# Fitting a minibinder to a rhodanese domain

How does a small protein cover an oily strip without stranding the charges around it? This site, on a rhodanese domain-containing protein from Verrucomicrobiota, is a helix of exposed methionines and alanines, bordered by acidic side chains and flanked by loops. Covering nonpolar groups frees water, but covering a charge is costly unless it finds a partner.

Target sequence: MNAFGQFAAIVSISCAAAGGTYLIKGEPVRRLACDPATLKAGEVCLEQIPPDDKILWVDARLRKDWEKSGVPGSVLWNLDPAEDMQVFEAETAMKIMETPRVIVYCGDENCGISSQVAERIRSLQLGAEVSVLRGGWRALSEAGRVKKPVDSAASK

Starting binder: PEERKIERLERRAERRLENSPRNPRVKRISRRVIRLLRRAMQRGKRGQRPRVIEMFEELERIIRRAA

The binder lays its second and third helices against the site. It has 67 residues, and every residue numbered above that here belongs to the target. All structures are computed, and each outcome is inferred from how a prediction rates the interface, with nothing measured. Each round makes several swaps in the template, the best design so far.

## The methionine face and its acidic border

What does V26I+A40R+L59E do to the starting design?

It comes out far behind in the prediction. Ile26 touches Met97 as valine does, and Arg40 adds a salt bridge to Asp84. On helix 3, however, Glu59 puts a charge against Met94 in place of leucine, and Leu37 loses Ala90. Stripping water from that carboxylate may cost more than the new bridge returns.

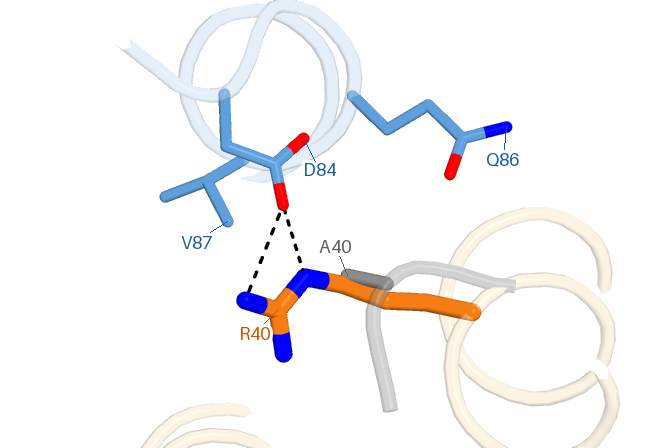
A40R beside Asp84, Gln86 and Val87, with the old side chain gray, the new one orange and target residues blue. Throughout, dashed lines are the polar contacts of just the one model drawn; some don't hold up in repeat predictions, and the text doesn't count them.

How does S30A+M55L+I62K fare?

This set is predicted to be helpful and becomes the template. Ala30 rests on Met97, which serine only grazes. Leu55 keeps Glu91 and Met94 while giving up Val87 and Ala90. Lys62 stays against Met94 and forms a salt bridge with Glu98. A lysine's carbon chain and charged tip plausibly suit this border, though the three swaps share the credit.

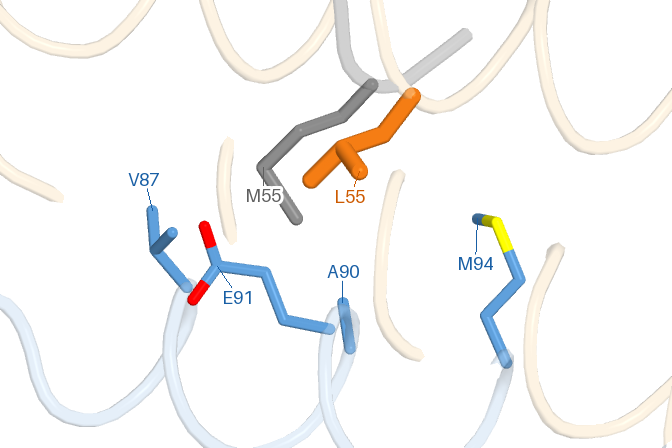
M55L with target Val87, Ala90, Glu91 and Met94.

What happens with R32H+A40P+K62E?

The design falls far behind the new template in the prediction. Glu62 pairs with Lys95 but sits near the like charge of Glu98. His32 hydrogen-bonds to Glu89, replacing arginine's contacts with the Leu124 backbone and Leu126. Pro40 nearly loses Gln86 and has no backbone NH to support helix 2. Both repulsion and helix strain are plausible costs.

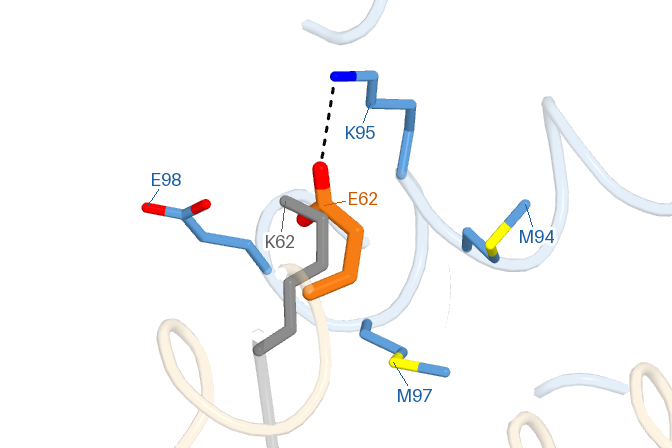
K62E with target Met94, Lys95, Met97 and Glu98.

Where does R28Y+L55W+R65Q leave the design?

It lands far behind in the prediction. Tyr28 gains Leu126 and a hydrogen bond to the Gln125 backbone, Trp55 extends to Val87 and Ala90, and Gln65 only brushes Glu98. Meanwhile Leu37 loses Ala90, Ala40 loses Gln86, and Lys45 loses its bond to Pro81. The large rings may gain their contacts by displacing neighbors.

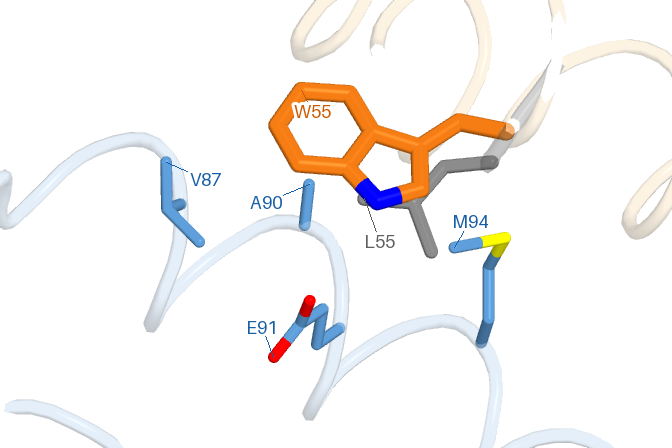
L55W with target Val87, Ala90, Glu91 and Met94.

## Helix 2 and the loop that follows

What comes of R25V+L37Y+R39T, all on helix 2?

The trio is predicted to be very harmful. Tyr37 adds Met94 and a hydrogen bond to the Ala90 backbone. But Val25 cannot make arginine's bond to the Met97 backbone, and Thr39 gives up a hydrogen bond to Gln86 and a salt bridge with Glu89. These short side chains apparently lack the reach and polar tips of the arginines.

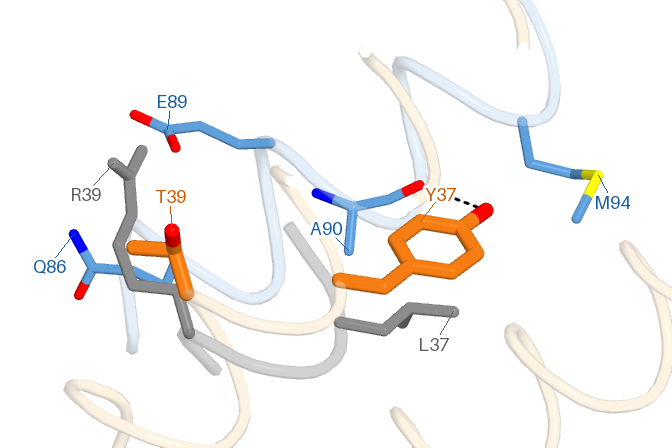
L37Y and R39T with target Gln86, Glu89, Ala90 and Met94.

And I29N+R51T+E58R?

The prediction puts it far behind. Asn29 keeps Leu126 but loses Met97, leaving a polar amide in an oily spot. On helix 3, Thr51 forfeits arginine's salt bridge with Glu91, while Arg58 touches Met94 as glutamate does. The lost packing and the lost charge pair could both contribute.

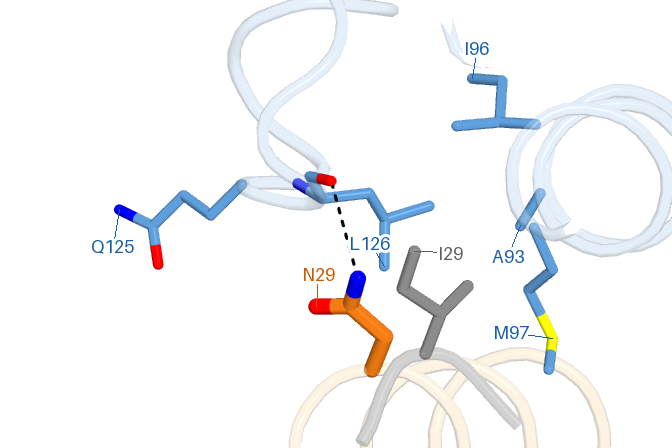
I29N with target Ala93, Ile96, Met97, Gln125 and Leu126.

How does R25E+K45R+L59F compare?

It comes out behind in the prediction. Glu25 drops the bond to the Met97 backbone, whose carbonyl needs a donor that glutamate lacks. Arg45, in the binder's loop, preserves lysine's bonds to Pro81, Ala82 and Asp84, and Phe59 keeps both methionines. Position 25 shows the clearest loss, though Ile29 also leaves Met97.

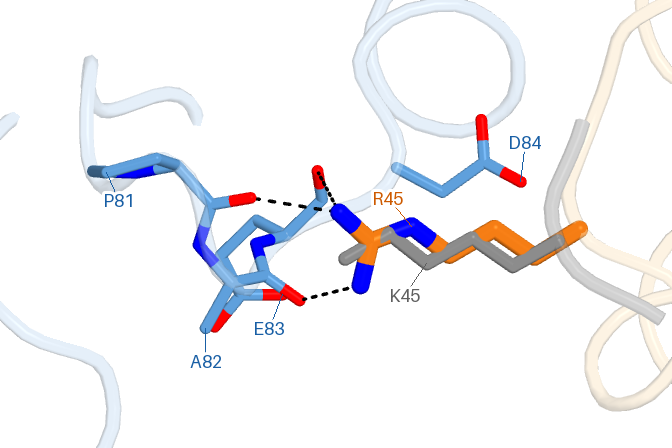
K45R with target Pro81, Ala82, Glu83 and Asp84.

What is the effect of V33H+E58G+L59I?

The predicted harm is large, and no reliable bound arrangement emerges, so the new contacts are unknown. In the template, Val33 lies against Ala93 and Met94, and Glu58 and Leu59 also touch Met94. A larger, polar histidine may fit that nonpolar center poorly, and glycine tends to loosen a helix.

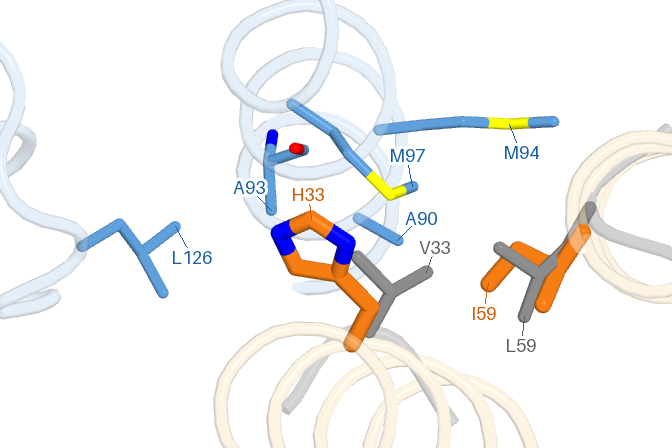
V33H and L59I with target Ala90, Ala93, Met94, Met97 and Leu126.

Does L36R+K45I+L55I change the picture?

It is predicted to be harmful. Arg36 gains Gln86 and a salt bridge with Glu89 but loses Leu124, and Ile55 keeps leucine's partners. Ile45 still touches Asp84, yet lysine's hydrogen bonds to Pro81, Ala82 and Asp84 all vanish. That loosened hold on the target's loop may outweigh the added bridge.

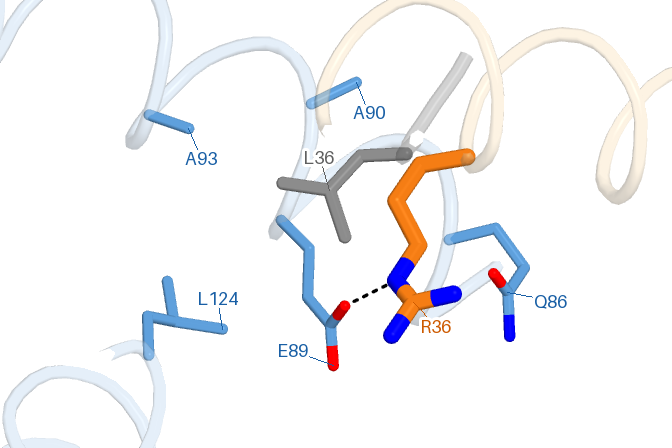
L36R with target Gln86, Glu89, Ala90, Ala93 and Leu124.

What about R32W+K45R+L55I?

This combination trails far behind in the prediction, with a placement too uncertain to read contacts from. K45R and L55I have each appeared in a design that still docks, which casts suspicion on Trp32 without isolating it. A rigid indole may be awkward where flexible arginine reaches the Leu124 backbone and Leu126.

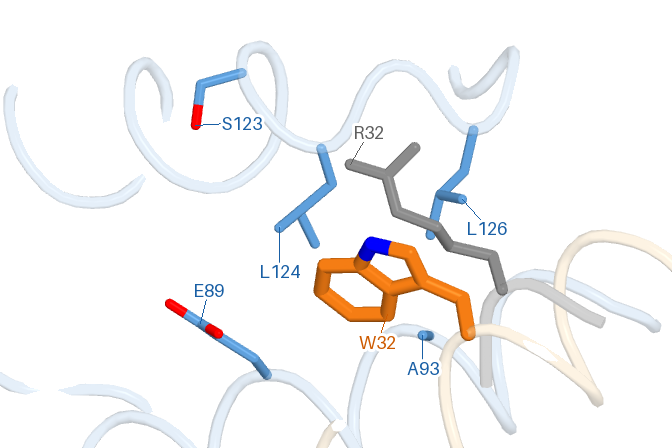
R32W with target Glu89, Ala93, Ser123, Leu124 and Leu126.

## The Leu126 edge and the Asp84 loop

How does I29L+R38V+Q48M turn out?

It comes out ahead in the prediction, and all three swaps enter the template. Leu29 keeps Met97 and Leu126, Met48 on helix 3 keeps Asp84 and Val87, and position 38 has no lasting contact either way. Val33 gains Met97, while Arg32 loses its bond to Leu124. Methionine may suit Val87 better than glutamine does, but such similar contacts leave the gain largely unexplained.

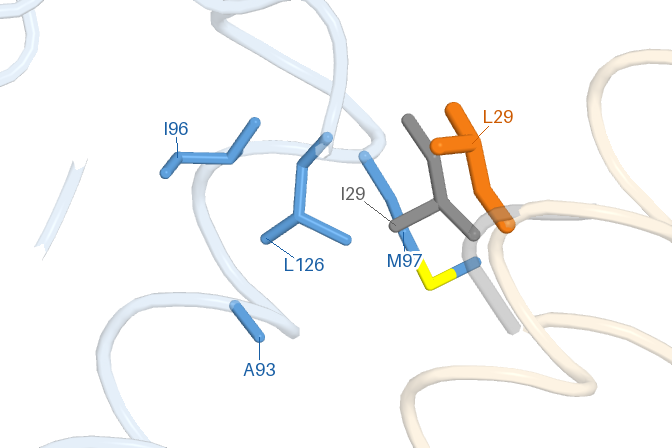
I29L with target Ala93, Ile96, Met97 and Leu126.

What follows from R12E+R32K+Q42E?

The design slips behind this template in the prediction. Lys32 retains Leu126 and adds a bond to the Gln125 backbone, while Ala30 loses Met97. Positions 12 and 42 make no lasting contact before or after. Their glutamates do make the binder less positive, perhaps weakening its attraction to an acidic site.

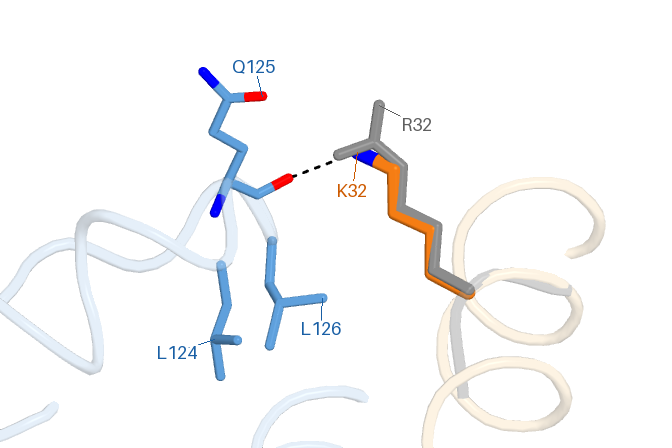
R32K with target Leu124, Gln125 and Leu126.

What does R8A+L36I+R43E bring?

It is predicted to be harmless, finishing about level, and the template stays. Ile36 keeps Glu89 and Ala90 and adds Ala93, Leu124 and Leu126. Glu43 settles against Gln86, which arginine only skims, and position 8 remains out of contact on helix 1. Ala30 loses Met97, Val33 loses Met94 and Arg39 loses Gln86, so gains and losses may cancel.

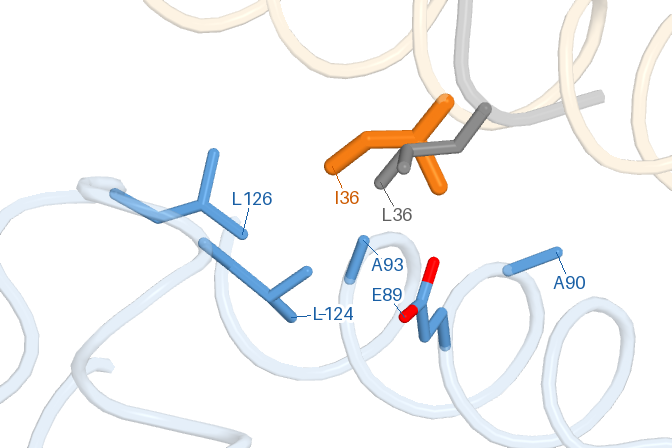
L36I with target Glu89, Ala90, Ala93, Leu124 and Leu126.

How does the design respond to L29M+K45L+L59Y?

It drops far behind in the prediction. Met29 holds the same partners as leucine. Leu45 keeps the backbone bond to Asp84 but has no amine to offer the Pro81 carbonyl. Tyr59 touches Met94 yet loses Met97, as does Ala30. The binder thus seems to loosen at both the target's loop and its methionines.

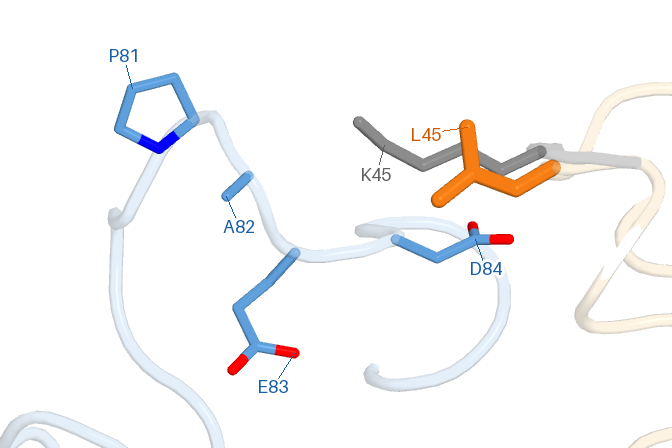
K45L with target Pro81, Ala82, Glu83 and Asp84.

## Around Ala90 and Gln86

Where does L37F+L55M+L59R land?

It finishes behind in the prediction. Phe37 adds Met94 to its contact with Ala90, but Met55, the starting residue restored, loses Met94. Arg59 gives up Met97 and brings a charged side chain to the methionine patch. Thinner nonpolar cover from helix 3 is a reasonable explanation.

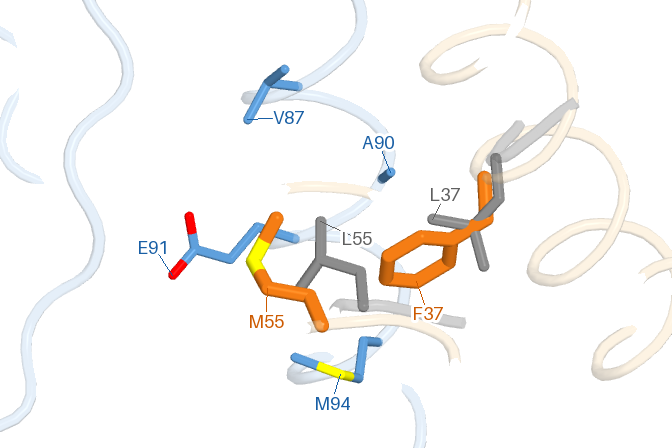
L55M and L37F with target Val87, Ala90, Glu91 and Met94.

What happens under L36Q+L55V+I63V?

These swaps are predicted to be very harmful, and the binder finds no dependable position. In the template, Leu36 covers Glu89 and Ala90, Leu55 covers Glu91 and Met94, and Ile63 grazes Met97. Making the first polar and shortening the other two may remove too much nonpolar surface, though there are no new contacts to confirm it.

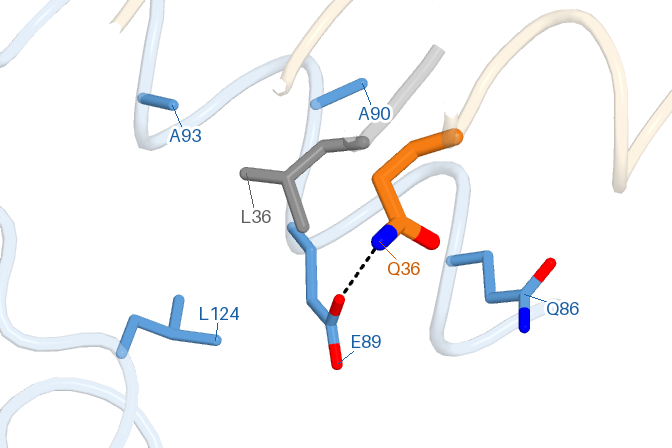
L36Q with target Gln86, Glu89, Ala90, Ala93 and Leu124.

How about R32K+R43T+R51G?

The prediction leaves it far behind. Lys32 again bonds to the Gln125 backbone, and Thr43 is as marginal at Gln86 as arginine. Gly51 removes the salt bridge with Glu91 and may destabilize helix 3. Nearby, Lys45 loses its Pro81 bond, and both it and Met48 stop packing against Asp84. Both rounds that remove Arg51 fare badly, suggesting that its bridge matters.

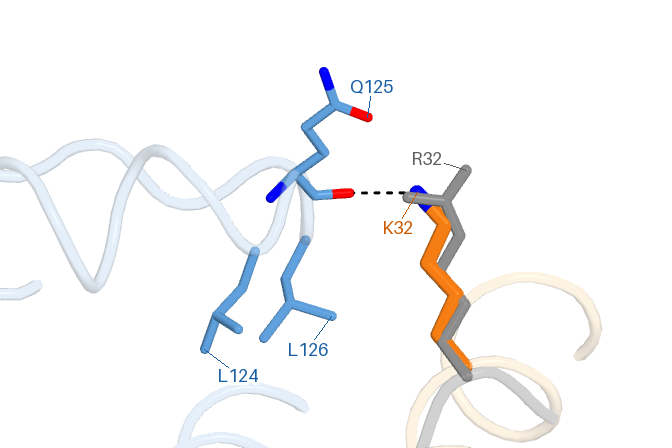
R32K with target Leu124, Gln125 and Leu126.

What does L37Q+R39I+L59F yield?

The set is predicted to be harmful. Gln37 still touches Ala90, now with a polar side chain, and Ile39 scarcely reaches Gln86. Phe59 again keeps both methionines. Leu36 loses Glu89 and Ala90, and Ala30 loses Met97, which suggests that helix 2 sits less snugly.

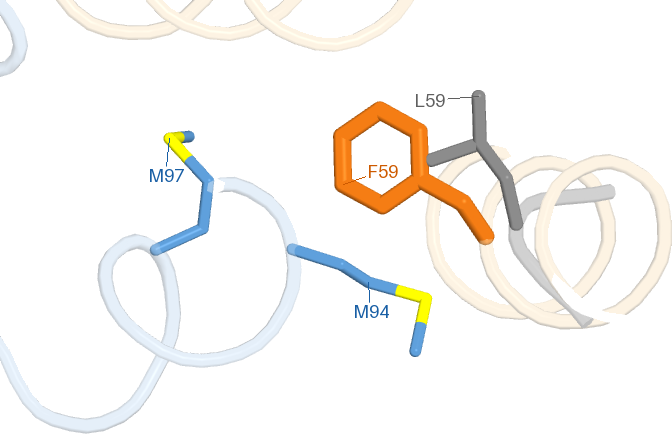
L59F with target Met94 and Met97.

And what of R39A+R43L+G44H?

It comes out far behind in the prediction, with no trustworthy binding geometry. Alanine removes the long side chain that Arg39 lays against Gln86, while the template's Arg43 and Gly44 only skim the target. Glycine may permit a turn out of helix 2 that histidine resists, but the cause remains uncertain.

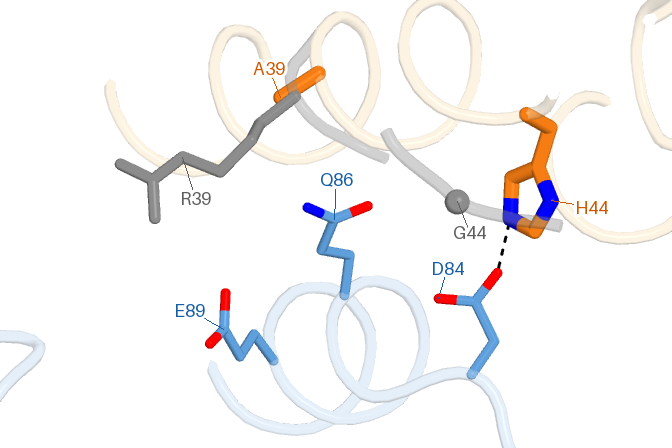
R39A and G44H with target Asp84, Gln86 and Glu89.

## What this target wants

The best design carries S30A+M55L+I62K and I29L+R38V+Q48M. It comes out ahead of the start in the prediction, and its interface is modelled with confidence.

Final binder: PEERKIERLERRAERRLENSPRNPRVKRLARRVIRLLVRAMQRGKRGMRPRVIELFEELERKIRRAA

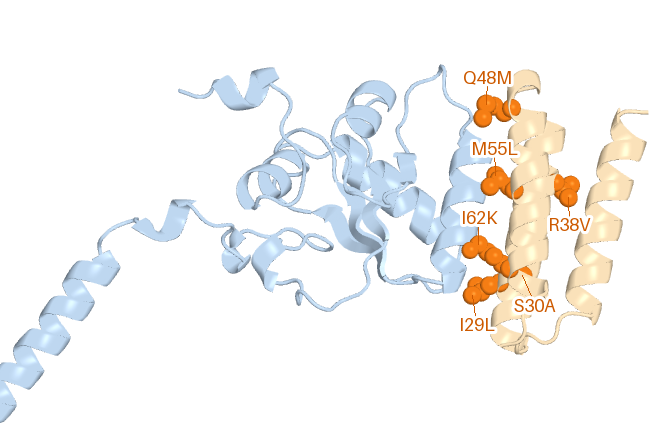
The whole final complex, with the target pale blue, the binder pale orange and side chains that differ from the start as orange spheres.

The predictions favor an aliphatic center. On the binder, Leu29, Ala30, Val33, Leu55 and Leu59 cover the target's Met94 and Met97 between them, with Leu29 also reaching Leu126. Leu36 and Leu37 cover Ala90, and isoleucine appears tolerable at 36. Met48 lies against Asp84 and Val87.

At the border, they favor long, positive side chains: Arg51 for Glu91, Lys62 for Glu98, Lys45 for the loop from Pro81 to Asp84, Arg39 beside Gln86 and Arg32 beside Leu126. Arg25 also seems worth keeping, although it has no listed contact in the final model.

Because swaps come in groups, the cautions apply to patterns more than to single residues. The predictions disfavor polar or charged groups in the center, aromatic rings in place of its leucines, an acid facing Glu98, and glycine or proline within the helices. An extra hydrogen bond or salt bridge is no assurance of better predicted binding when neighboring contacts give way.